# Mutating a minibinder against a carboxymuconolactone decarboxylase family protein

The target, a bacterial carboxymuconolactone decarboxylase family protein: MTAPSAPAPARTSARIALHRHFPGAYEALSALNDTVEAGPIEPFLLELVKLRASQVNGCAYCIDMHTKDARAMGESEERMHLVAAWRESPHFTQRERVALALAEAVTLITDGHVPEDVWAAAEAEFDPDELVCLVWACAVINTWNRVAITTRSQPGAYRSTRQRVERAATA

The starting binder, 66 residues long: MRVDLRDSERWRRLRERMRELAERLEEKDDDDVDDLYFQMHHALRSPKPNLEAVEEVVEEIERILQ

Structure prediction before any mutation:
């Protein structure tokens, strides 16, 4: 006998067929994403930023995608699980910790904007081209999160086509 | 320093299959199809995809659309 007060399950389908309506927006955001991907920030770090922002926003679709992409590229299961608690983990470099702090601040923009100490750490760790690339990376993933959440994009079906990426000798 | 011609031809054929599938998917007004459509477009935008993984994706979508 099931309890009568169980909440209704989450909806099991997207709200609207995005591919059929107003596709120029998807193409434009995809092109911006491609520009960021081609920039000076290493692929593993971009995936950590994307995964963390998606967790903070609660975007199941994007968590599923970026976990699968990171795994396909060669990211460890341990680091993917621990990124949600990166402050408590020794598994992330200074460069990664600074980028994750920036990503959280940008994602939670209405909660204190980007604090001066977060920005100063980012300036110290990243050159200007890298830093601007990270700012755009944070904006791009937050935009994808918002579109996916709003339209109820469903997690689970995505299969990564990423190639494995060689990690730097001292990660 | 030349691109492997077999990989280039395999990629060309996969892109052609994906474009054909994208056309079939564009005709469907079905929210569940969004994931398949965007997955193919994501792969098509990749400069250096894992071709075996791309082929698996294409084959799965072909099965779904039977």
């Amino acid at each position: 006998m099931t309890a009568p007060s169980a909440p209704a399950p989450a909806r099991t389908s997207a709200r609207i067929a995005l591919h059929r309506h107003f596709p120029g927006a998807y193409e434009a955001l995809s092109a911006l994403n491609d520009t960021v991907e081609a920039g000076p920030i290493e692929p593993f770090l971009l995936e950590l930023v994307k995964l963390r922002a998606s967790q903070v926003n609660g975007c199941a679709y994007c968590i599923d995608m970026h976990t699968k992409d990171a795994r396909a590229m060669g990211e460890s299961e341990e680091r993917m699980h621990l990124v949600a608690a990166w402050r408590e983990s020794p598994h992330f470099t200074q460069r990664e910790r600074v980028a994750l702090a920036l990503a959280e601040a940008v994602t939670l923009i209405t909660d204190g904007h980007v604090p001066e100490d977060v920005w100063a750490a980012a300036e110290a760790e990243f050159d200007p081209d890298e830093l601007v690339c990270l700012v755009w990376a944070c904006a791009v993933i937050n935009t994808w999160n918002r579109v996916a959440i709003t339209t109820r994009s469903q997690p689970g079906a995505y299969r990564s086509t990423r190639q494995r990426v060689e990690r730097a000798a001292t990660a | 320093m030349r691109v492997d011609l077999r990989d280039s031809e395999r990629w060309r054929r996969l892109r052609e299959r994906m474009r054909e599938l994208a056309e079939r998917l564009e005709e469907k007004d079905d929210d569940d199809v969004d994931d398949l459509y965007f997955q193919m477009h994501h792969a098509l935008r990749s400069p250096k995809p894992n071709l075996e993984a791309v082929e698996e994706v294409v084959e799965e979508i072909e099965r779904i659309l039977q």

The binder's second helix lies across the site, touching the target's A14 and I16 to H19, helix residues Y26, S30 and D34, and loop residues Y158 and R159. The end of helix 1 meets target H19 and R20, while helix 3 and the loop before it meet target R159, T161 and Q163.

All structures and outcomes here are predictions, with no affinity measurements behind them. Each mutant is built from, and compared with, the best design so far, called the reference. Mutations always refer to the binder.

Mutant 1 combines D34->V and K48->R. Binder D34, in helix 2, hydrogen-bonds to target H19 and the L18 and H19 backbone, while loop residue K48 grazes target Q163. The pair is predicted to make the binder less potent, and the reference stays. No reliable pose emerges, so there are no contacts to explain the loss.

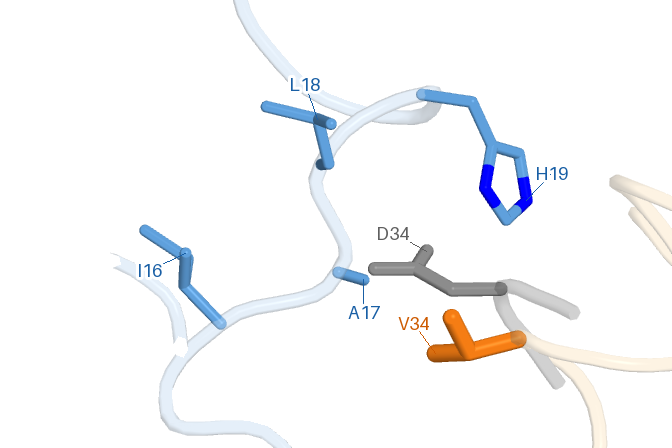
D34->V, with the old side chain gray, the new one orange, and target I16, A17, L18 and H19 blue. Only one of the repeated predictions is pictured each time, with dashes for its possible hydrogen bonds; the text counts only contacts that most of the models share.

Mutant 2 carries Q39->S, K48->N and E56->G. Q39, in helix 2, rests against target Y158 and R159 and hydrogen-bonds to the R159 backbone. K48 grazes the target, and E56 in helix 3 makes no lasting contact. When these mutations are modeled, the complex is stabilized, and this becomes the reference. Serine keeps the hydrogen bond with a shorter side chain, and binder L25 and K28 gain backbone bonds to target R20. The credit can't be assigned to any one mutation.

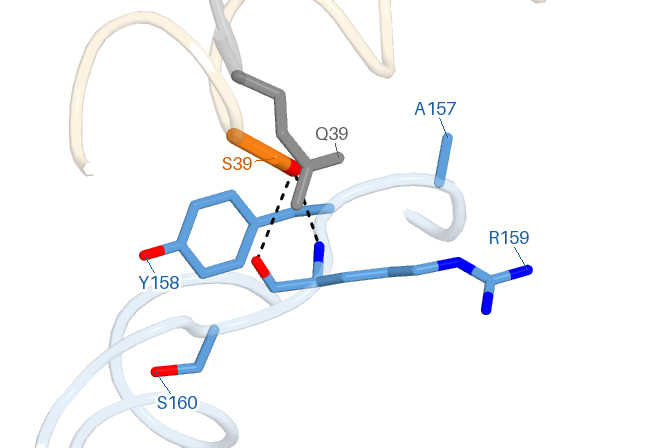
Q39->S beside target A157, Y158, R159 and S160.

Mutant 3 pairs P49->L with V57->Y. Loop residue P49 makes a backbone hydrogen bond to target Q163, and V57 in helix 3 leans on target R159. Following these mutations, predicted binding is reduced, so neither is kept. The pose is uncertain, and crowding by the larger tyrosine is only a guess.

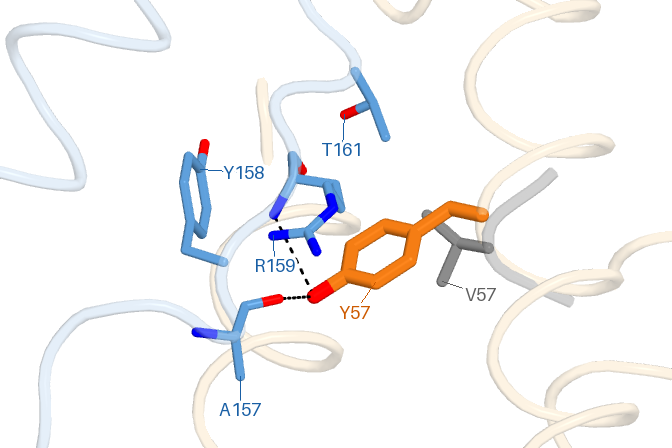
V57->Y near target Y158, R159 and T161.

Mutant 4 is F38->D, in the middle of helix 2, where the phenyl ring touches target H19, Y26 and Y61. This mutant is predicted to bind more favorably than the reference and replaces it. The aspartate hydrogen-bonds to target Y26 and Y61 and contacts M65. A site lined with aromatic rings can look hydrophobic, but tyrosines also carry hydroxyl groups, and giving both an acceptor probably explains the gain.

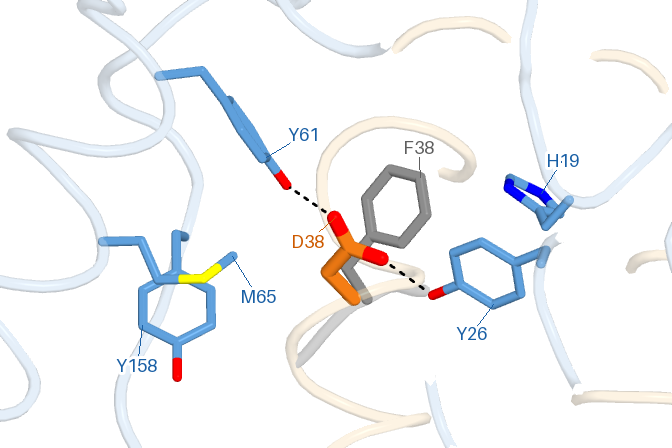
F38->D among target H19, Y26, Y61, M65 and Y158.

Mutant 5 combines A43->Y and N50->L. A43 in helix 2 touches target T161, while loop residue N50 pairs backbones with T161 and contacts target Q163. The mutations are predicted to leave the binder less potent and are dropped. Tyrosine reaches target Y158 and R159 and bonds to the R159 backbone, but binder S39 loses its own bond there. The ring may simply displace a useful interaction.

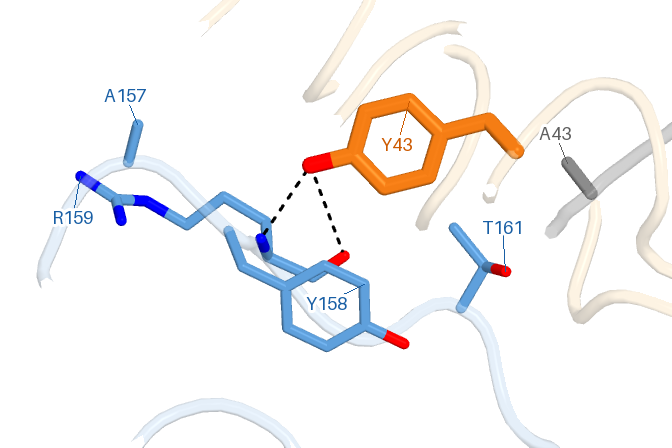
A43->Y beside target Y158, R159 and T161.

Mutant 6 carries D34->L and N50->S. Binder D34 now hydrogen-bonds to target H19 and forms a salt bridge with R20, and binder N50 lies against target T161 and Q163. The modeled complex is destabilized, so the reference stands. Leucine contacts target L18, H19 and Y61, while serine keeps the T161 bond but loses Q163. The added hydrophobic contact apparently fails to cover the combined losses.

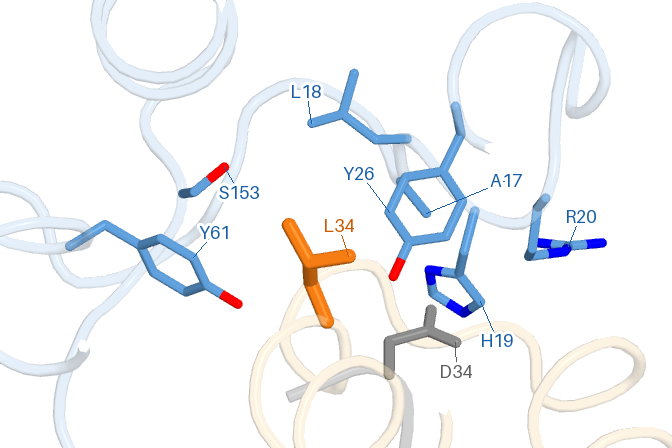
D34->L among target L18, H19, R20 and Y61.

Mutant 7 is K28->M, in the loop after helix 1, where the backbone hydrogen-bonds to target R20. Following the mutation, predicted binding is essentially unaltered, and lysine stays. Methionine makes the same bond, which likely explains the tie, since that contact doesn't use the side chain.

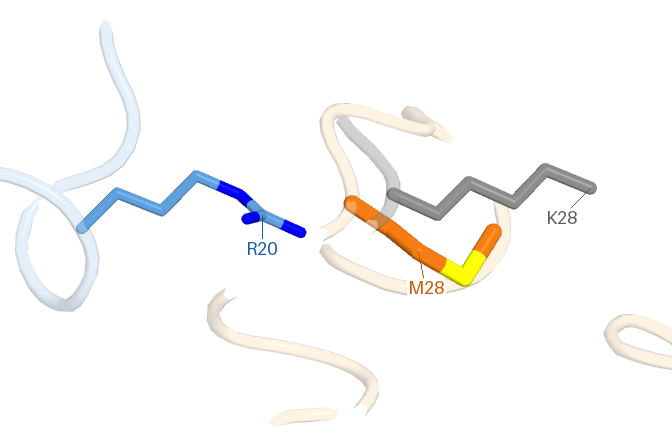
K28->M next to target R20.

Mutant 8 pairs D34->N with H42->M. Binder D34 engages target H19 and R20, while H42, farther along helix 2, touches target M65 and hydrogen-bonds to Y158. The mutant is predicted to bind far less favorably than the reference and is discarded. Asparagine keeps only a contact with target H19, and methionine leaves the histidine's partners to brush target Y26 and S30. Both positions lose polar interactions, so either could be responsible.

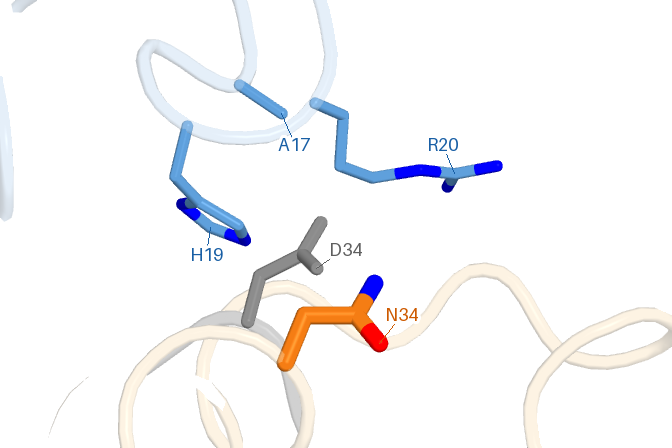
D34->N beside target A17, H19 and R20.

Mutant 9 makes D35->P and H41->Q in helix 2. D35 touches target A157, and H41 contacts target Y26 and hydrogen-bonds to S30. Together they are predicted to render the binder more potent, giving a new reference. Proline nestles against target Y61, A157 and Y158, while glutamine keeps only Y26. Proline is often tolerated near the start of a helix, and its nonpolar ring plausibly suits these tyrosines, though it isn't tested alone.

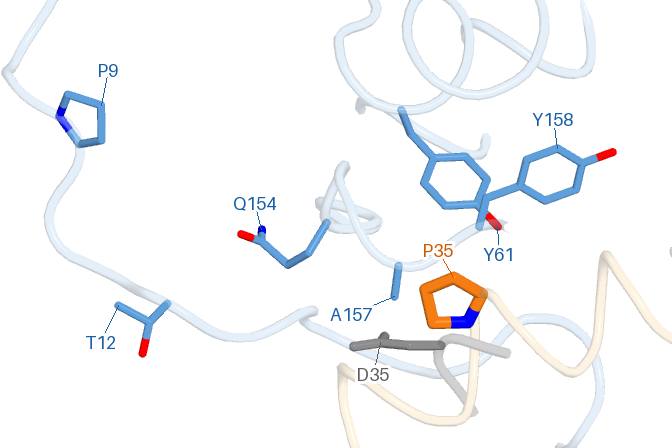
D35->P among target Y61, Q154, A157 and Y158.

Mutant 10 is Y37->F, at a helix 2 position resting on target H19 and Y26. When it is modeled, the complex is largely unaffected, and tyrosine is retained. Phenylalanine touches the same residues, suggesting that the hydroxyl adds little.

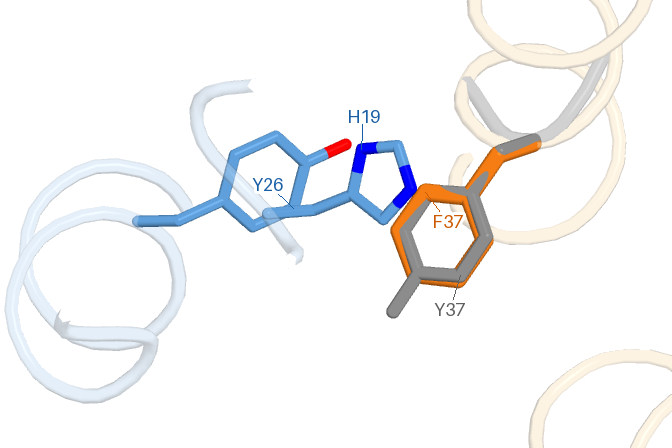
Y37->F against target H19 and Y26.

Mutant 11 is D34->T, replacing the binder aspartate that forms a salt bridge with target R20. Afterward, computed binding is about the same, and the reference holds. Threonine contacts target H19 instead. The negative charge here therefore seems dispensable, at least in this background.

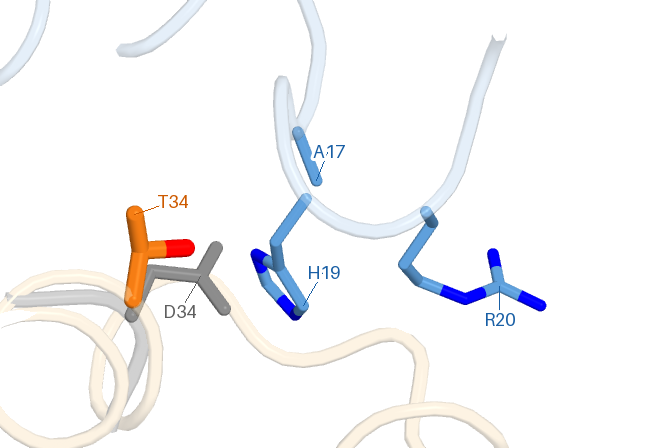
D34->T near target A17, H19 and R20.

Mutant 12 combines D32->V and A53->Y. D32 in helix 2 skims target A157, and A53 in helix 3 sits against target T161. This mutant is expected to bind far less favorably and is set aside. It has no dependable pose. Tyrosine may not fit where alanine meets the target loop, but the valine could also contribute.

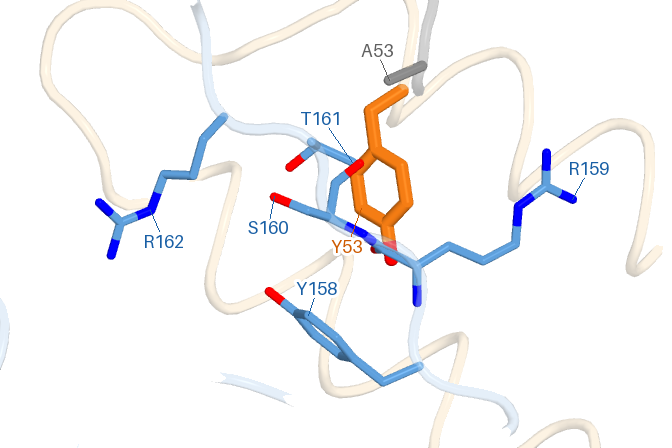
A53->Y, laid onto the earlier design's pose, beside target Y158 through R162.

Mutant 13 carries D29->L, D32->E and N48->D. Loop residue D29 forms a salt bridge with target R20, while D32 and N48 only brush target A157 and Q163. The trio is predicted to leave the binder about equally potent and isn't adopted. Leucine settles against target R15, I16 and A17, perhaps offsetting the lost bridge, and the other two remain peripheral.

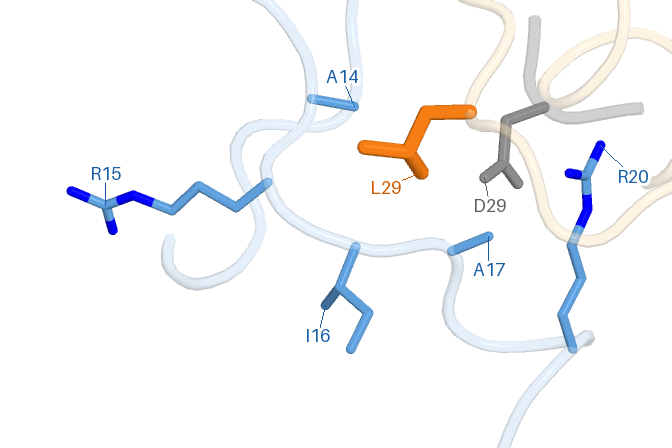
D29->L near target R15, I16, A17 and R20.

Mutant 14 makes D34->Y, D38->Y and H42->Y along helix 2. The old residues bond, respectively, to target R20, to Y26 and Y61, and to Y158. When the three are modeled, the complex is destabilized, and none is kept. The rings at 34 and 38 find packing partners, including target Y26, and the third bonds to target E37 and R162. These apparently don't make up for the original polar interactions.

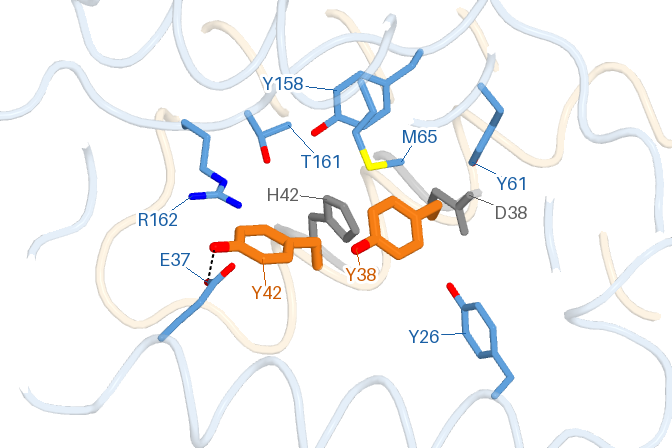
D38->Y and H42->Y with target Y26, E37, Y61, M65, Y158 and R162.

Mutant 15 pairs E26->M with D31->A. E26 in helix 1 has no persistent contact, while D31 in helix 2 touches target S13 and Q154 and bonds to the A14 backbone. Following the mutations, predicted binding is enhanced, and this becomes the reference. Methionine lies on target H19 and R20, with a backbone bond to R20, and alanine fits against target A14, I16 and A17. Trading acids for nonpolar contact may help, though nearby hydrogen bonds rearrange too.

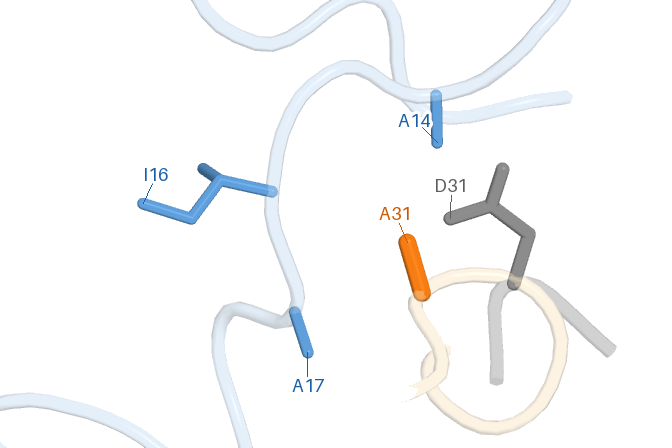
D31->A beside target A14, I16 and A17, with the old binder laid onto the new pose.

Mutant 16 combines A22->G and K28->R. A22 in helix 1 makes no regular contact, and the K28 backbone now bonds to target H19. The mutant is predicted to bind about as favorably as the reference, which stays. Neither new residue holds a contact. Target H19 loses several hydrogen bonds but gains one from binder D38, possibly in compensation.

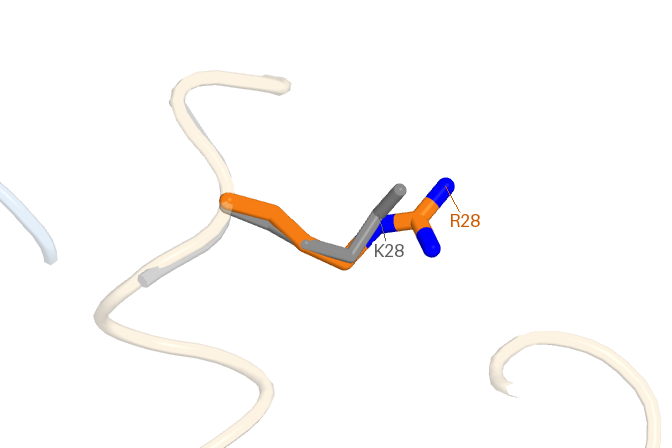
K28->R, with no target residue close enough to draw.

Mutant 17 carries D38->W and P49->H. Binder D38 bonds to target Y26 and Y61, while P49 lightly touches target T161 and Q163. The pair is predicted to make the binder far less potent and is rejected. Tryptophan contacts target L18, H19 and Y26 without either hydrogen bond, and histidine stays marginal. That makes position 38 the likelier cause.

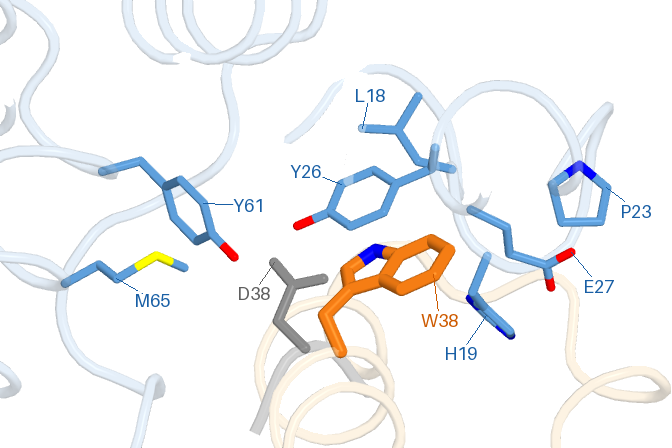
D38->W among target L18, H19, Y26, Y61 and M65.

Mutant 18 pairs P35->V with Y37->W. Binder P35 sits against target Y61, A157 and Y158, and binder Y37 against target H19 and Y26. The modeled complex is strongly destabilized, so the reference is unchanged. Valine reaches only A157, while tryptophan keeps both partners as the bonds around binder L25 to D29 shift. Lost packing at 35, extra bulk at 37, or both could be to blame.

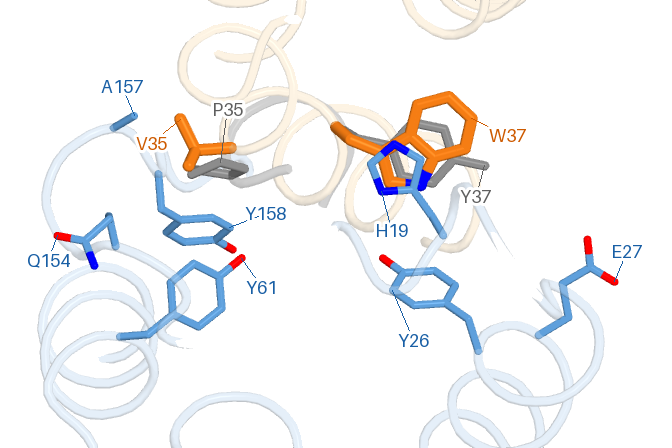
P35->V and Y37->W with target H19, Y26, Y61, A157 and Y158.

The best design overall is mutant 15, which carries E26->M, D31->A, D35->P, F38->D, Q39->S, H41->Q, K48->N and E56->G. It is predicted to bind far better than the start, with a confidently modeled interface.

Its sequence: MRVDLRDSERWRRLRERMRELAERLMEKDDADVDPLYDSMQHALRSPNPNLEAVEGVVEEIERILQ

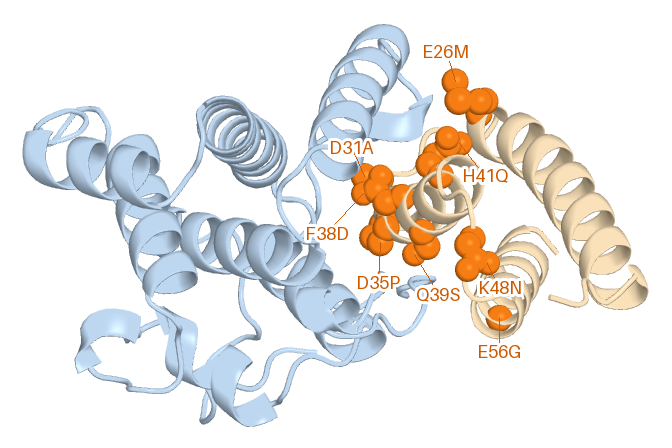
The final complex, with the target pale blue, the binder pale orange, and side chains that differ from the start as orange spheres.

So what does this target want? The predictions favor an interface centered on helix 2, and most clearly an aspartate at binder position 38 that accepts hydrogen bonds from target Y26 and Y61. Around it, on evidence from combined mutations, they favor proline at 35 against target Y61 and Y158, serine at 39 for the target's R159 backbone, and histidine at 42 for target Y158. Methionine at 26 and alanine at 31 together add nonpolar contact along target A14 to R20. Position 37 takes tyrosine or phenylalanine, and 34 takes aspartate or threonine.

The favored design also keeps small binder residues at 43, 53 and 57 against the target loop, the backbone pairing of binder N50 with target T161, and untested salt bridges from binder R45 and E60 to target D34 and R159. The predictions argue against aromatic rings at 38. More tentatively, since these changes never come alone, they disfavor hydrophobic residues at 34, tryptophan at 37, replacing P35 or H42, and tyrosine at 43, 53 or 57.